# Binding a lectin along its strands

A site built largely of β-strands poses a double chemical problem: a binder must satisfy exposed backbone hydrogen-bonding groups while fitting the mixed polar and hydrophobic side chains beside them. Here the site belongs to a jacalin-type lectin domain-containing protein from Laurasiatheria, and the binder is a 63-residue miniprotein. All structures and binding effects are computed rather than measured.

Target sequence: MLLWLTFALLWSPTCWAQQVYGPGGGTYFSTSRDFQNNITGIRVFIGPLGLIKSVQVRYGSSWSEKYGAPGGTLQEIILQQEEHIIGIYGSYRSFLRYLVIYTDRGYSYPFGKDVGNTFIVFPDESDKVLTRVYGHYRPLGITSIGFEWDYPSF

Starting binder: VSIDFDNPEKSEVSEESLAGQPKFVLRIILAVLQKELKGKGVSSEQKKMYKKLIKMVKKALKQ

The two are predicted to dock like this:
């Protein structure tokens, strides 16, 4: 009985589990996905040591609460109408250092400085867009970050 | 498609997943791989993996 369940899980190892990038540790966070509104903006807060401390996500016309460590200098983008985030490039050491947001309008928006170990992420289907951000943080900054992709709201 | 260059075992990339990507995404992935190939401290095993991935992306671009 259990062997069949384990075998089935191994046979379809699609990462519906939450993939994160970075060493992790600390407090979990997740943006509260709004199923009626698409992501329309991103704020990244960068501390004096170049660490990405926290993020906010705009759903529709409203910004989420700040997720992560307090402080840092704000960097913000507001997406154009019908513009969606379709890919991420980032880098980390002990903390998240760099993010680039790619959009379906062909734009890229960098935050921070590209230092450390690199990752890239694109959805498994070209119609999917960024719908949620999650991860972990400690007092100095974000220690891991992950992304949820789904079809956009209309 | 996901690539964690520090944890390659966590990466999710295949010929099938690349073939399903728009060409502009494939060009981004190619540029990142080419940058990583030229990076400092890249081991010979990492170079082999990056060159393999670059060939896969170039093949997908030609489809």

The binder's first strand and following loop pair with target T118, I120 and F122, while its second helix covers neighboring side chains. Target residues are always labelled as such. Each mutant is compared with the reference, the best design so far.

## The strand and the approach to the second helix

Q: How should P22S rank against the reference in binding?

A: Above it, by prediction. The loop proline rests against target S126, whereas serine finds no lasting partner. F24 gains contact with target G106, and E36 loses its packing on target T118. A more flexible loop may let the helix settle differently. P22S is carried forward.

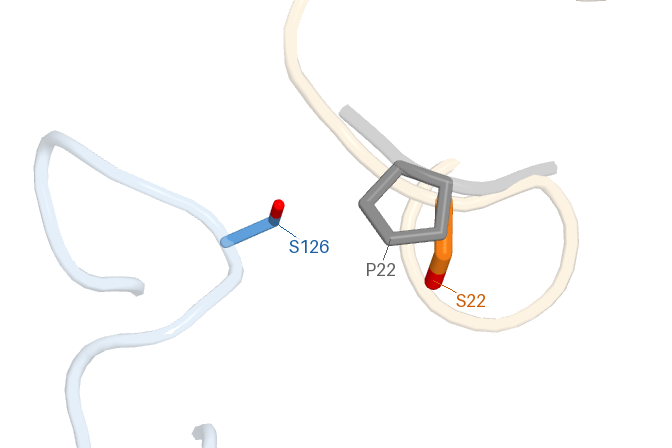
P22S near target S126, with the old side chain gray, the new one orange and target residues blue. The close-ups each come from a single predicted structure, whose polar contacts are dashed; only those that persist from model to model count as bonds in the text.

Q: Would V1L be a gain or a loss for binding?

A: A large predicted loss. Valine and leucine at the strand's tip make the same backbone hydrogen bond to target F122, so the contacts leave the drop unexplained.

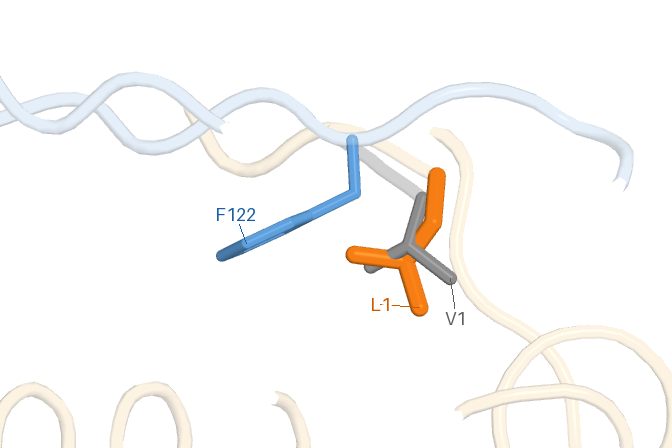
V1L beside target F122.

Q: How does F5Y+D6L+K10L+V25I rate as a modification?

A: Very harmful, the prediction says. In the reference, loop residues F5, D6 and K10 meet target T118, N117 and, faintly, Q19, while helical V25 lies against target F122. The mutant cannot be placed reliably, and no single edit can be blamed.

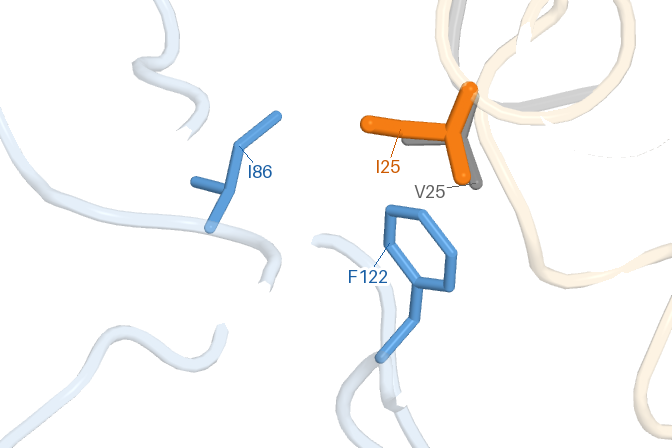
V25I, overlaid on the earlier pose, near target I86 and F122.

Q: Would Q21L tighten or loosen the grip?

A: Loosen it sharply, as modelled. This loop glutamine hydrogen-bonds to the backbone of target P123. Leucine has no polar side-chain group and only grazes that proline, so the missing bond is the likely cost.

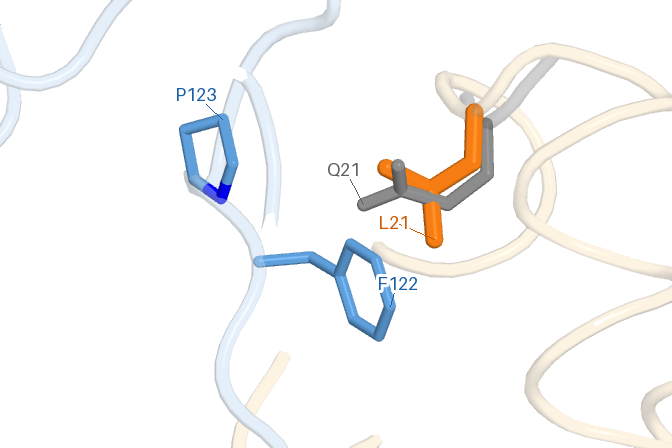
Q21L beside target F122 and P123.

## The helix face and its neighboring strand

Q: Where should E36K rank?

A: About level with the reference in predicted binding. Either side chain hydrogen-bonds from the second helix to target T118. The salt bridge from K35 to target D114 disappears, apparently at little net cost. The reference keeps E36.

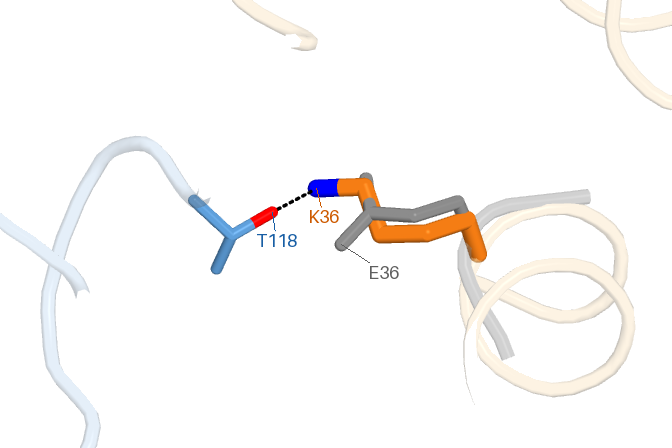
E36K beside target T118.

Q: Is V1T+S2E+I3F+I29L a gain or a loss?

A: A heavy computed loss. The original strand pairs with target F122 and I120, and helical I29 packs against both. No dependable arrangement emerges for the mutant. Phenylalanine might crowd the strand, but the other edits could equally be responsible.

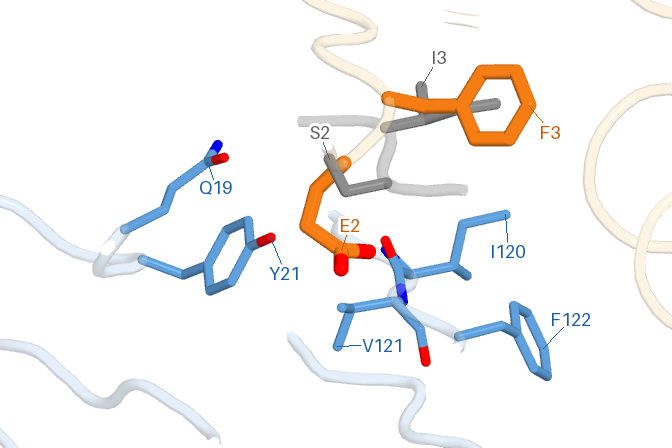
S2E+I3F, overlaid on the earlier pose, near target Y21, I120 and V121.

Q: How does V1L+G20K+F24L+K47R rate for binding?

A: Beneficial, by prediction. On the second helix, L24 trades phenylalanine's contacts with target I86 and Y102 for target D104, keeping target G106. L1 retains its backbone bond, K20 in the first helix brushes target D124 and S126, and R47 in the third makes no steady contact.

Elsewhere, F5 gains packing on target F119 and I120, and D6 bonds to the backbone of target T118, while D4 gives up its hold on target Y21 and Y92. Since V1L alone fares badly, its companions may offset or alter its effect. All four edits enter the reference, none with individual credit.

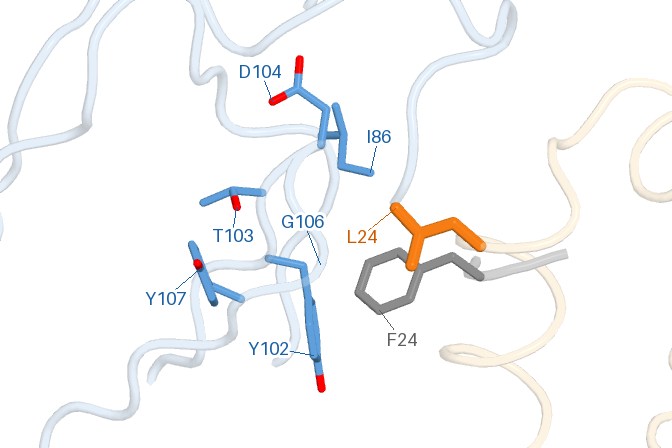
F24L among target I86, Y102, D104 and G106.

Q: Does F5W+D6L tighten or loosen the hold?

A: It is predicted to loosen it greatly. In the loop, tryptophan still bonds to target T118 but loses the backbone pairing there and the packing on target F119 and I120. Leucine touches target Y92 and N117 but cannot replace aspartate's hydrogen bond. Either ring size or lost polarity could matter, and D4's restored contacts do not compensate.

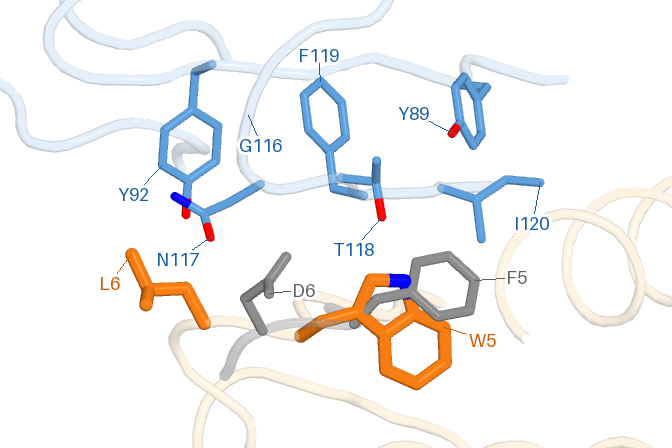
F5W+D6L near target Y92, N117, T118, F119 and I120.

Q: How should E36M rank against the reference?

A: Roughly level, as computed. Glutamate now hydrogen-bonds to target Y89 and T118; methionine packs against both, perhaps replacing polar bonds with nonpolar contact. L24 gains target I86, and K35 again loses its salt bridge. E36 stays.

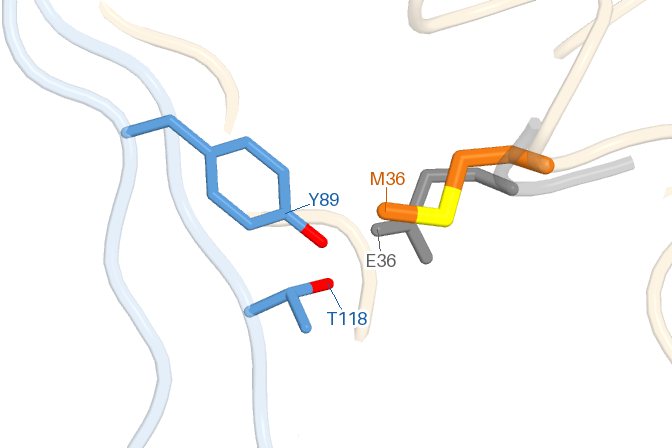
E36M beside target Y89 and T118.

Q: Would L24P be a gain or a loss?

A: A large loss in predicted binding. Leucine's packing on target D104 and G106 vanishes, and K35 replaces E36 in bonding to target Y89. Proline has less reach and constrains the backbone, which may shift the helix.

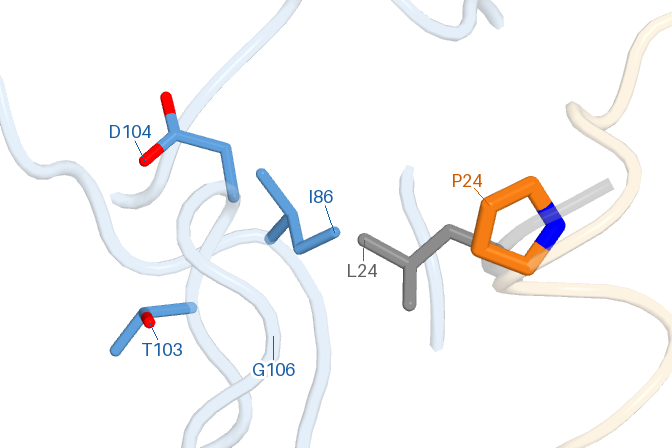
L24P near target I86, D104 and G106.

Q: How does I3V rate?

A: Harmful, according to the model. Both strand residues pair with and pack against target I120. The contacts show no difference, though valine, a carbon smaller, may fill the space less well.

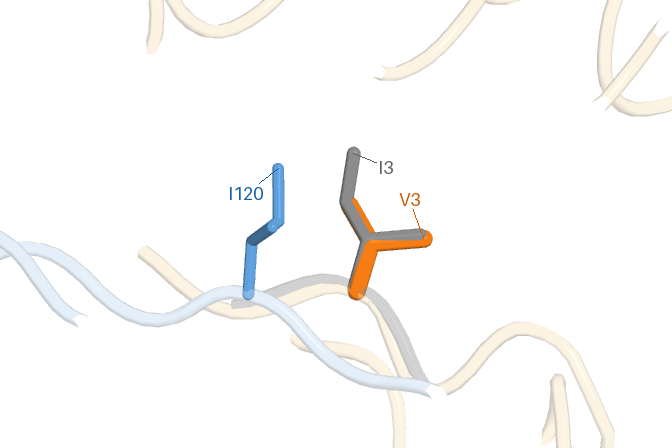
I3V against target I120.

## Around target F122 and the flanking loops

Q: Would L24T+V25L tighten or loosen the grip?

A: Likely neither, by prediction. Threonine only skims the patch around target D104, while the larger L25 reaches target I86 as well as F122. I28 loses target F122, but L1, S2 and F5 gain contacts. These shifts may cancel, and neither edit is kept.

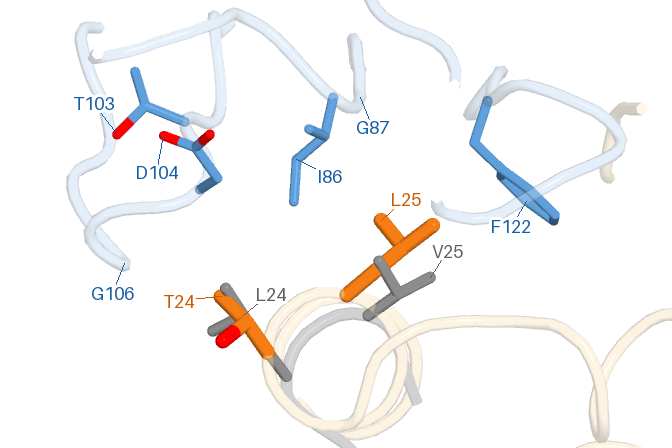
L24T+V25L near target I86, D104, G106 and F122.

Q: Where does L1I+L24N rank?

A: Far below the reference, as modelled. Isoleucine preserves the backbone bond to target F122, but polar N24 loses leucine's packing. D6 also loses its bond to target T118, although S2 and D4 gain hydrogen bonds. The lost packing recalls L24P, yet either edit could be costly.

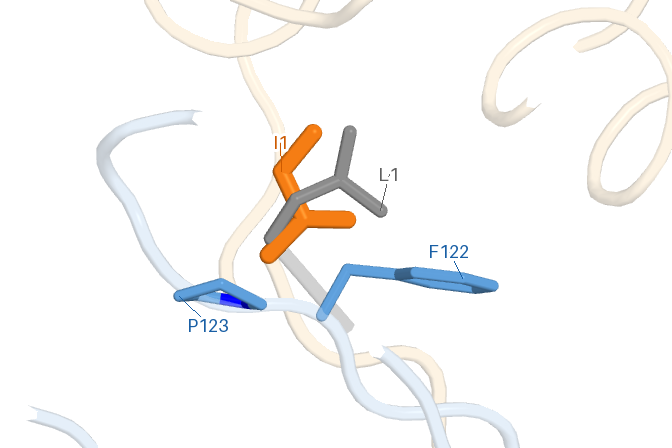
L1I beside target F122 and P123.

Q: Is D4S+V25A a gain or a loss?

A: A predicted gain. On the strand, serine, like aspartate, lightly touches target Y21, T118 and F119. Alanine still meets target F122, and L24 adds target I86. A smaller helix residue may allow closer seating, or removing a charge may help. Both edits join the reference.

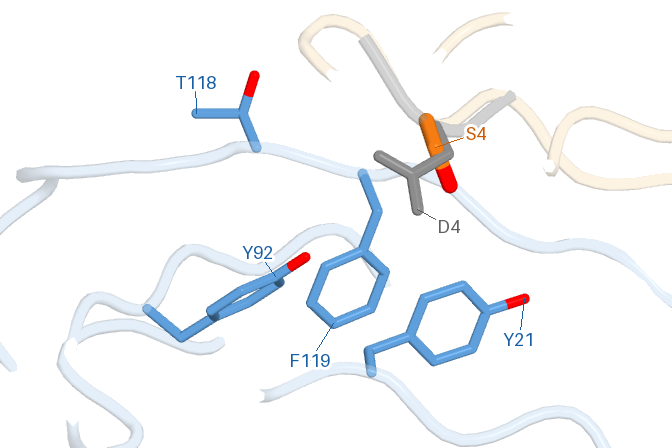
D4S near target Y21, Y92, T118 and F119.

## Around target I120 and Y89

Q: How does I3A+K10R rate as a modification?

A: Very harmful in the prediction. I3 ordinarily packs on target I120, and the loop backbone at K10 bonds to target Q19. The mutant's placement is too uncertain to read contacts from. Trimming I3 is a plausible cause, given I3V, but K10R is not tested alone.

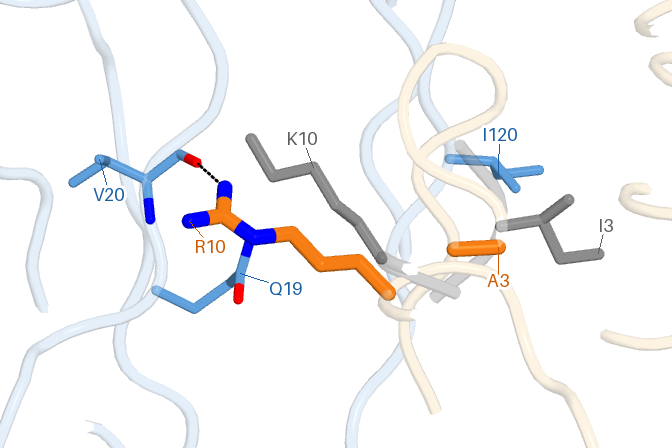
I3A+K10R, overlaid on the earlier pose, near target Q19, V20 and I120.

Q: Does E36I tighten or loosen the hold?

A: It is expected to loosen it. Isoleucine forfeits the hydrogen bonds to target Y89 and T118 and scarcely reaches either. Glutamate, lysine and methionine are all long and flexible, suggesting that reach matters more than charge here.

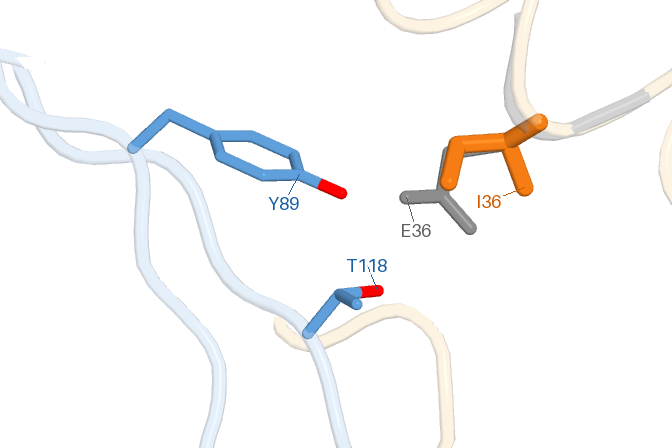
E36I beside target Y89 and T118.

Q: How should L1F+E12Q+V32D+K35Y rank?

A: Far below the reference in computed binding. F1 adds packing on target F122, and loop residue Q12 bonds to target Q19. On the helix, Y35 packs on target Y89 and replaces the salt bridge to target D114 with a hydrogen bond. D32 bonds to target Y102 but puts a charge where valine meets target Y89 and I120. Burying that charge may outweigh the additions, though it is not isolated, and D6 also loses its hydrogen bond.

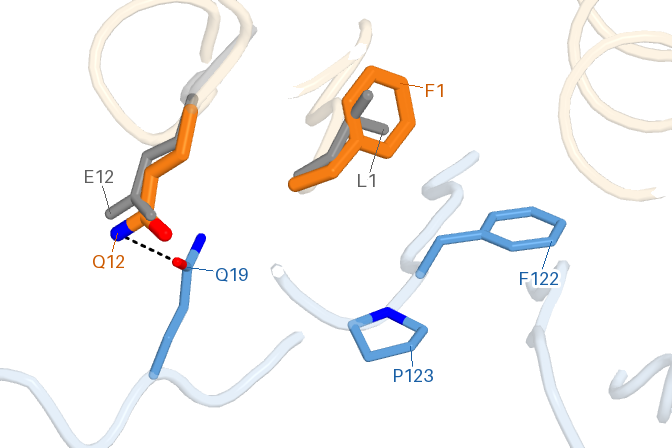
L1F+E12Q near target Q19, F122 and P123.

## What this target wants

The best design carries V1L+D4S+G20K+P22S+F24L+V25A+K47R and is predicted to bind far better than the start.

Final binder: LSISFDNPEKSEVSEESLAKQSKLALRIILAVLQKELKGKGVSSEQRKMYKKLIKMVKKALKQ

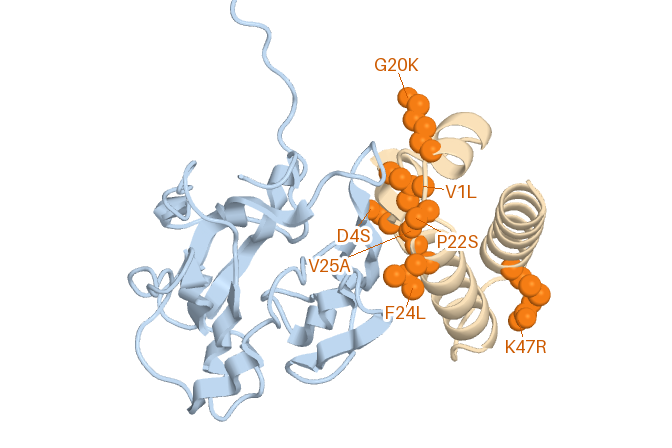
The final complex, with the target pale blue, the binder pale orange and side chains changed from the start as orange spheres.

The predictions favor backbone pairing from binder positions 1, 3 and 5 to target F122, I120 and T118, supported by isoleucine at 3 and phenylalanine at 5. They also favor polar side chains that reach the target's backbone: glutamine at 21 and, less certainly, aspartate at 6. Serine is preferred to proline at 22.

On the helix, the favored face is hydrophobic, with L24, a small A25, I28, I29 and V32 covering target I86, Y89, Y102, I120 and F122. Position 36 suits a long, flexible side chain, charged or neutral. The predictions argue against shortening residue 3, leucine at 21, proline at 24 and isoleucine at 36. On the weaker evidence of combined edits, they also discourage a larger ring at 5 and a negative charge at 32.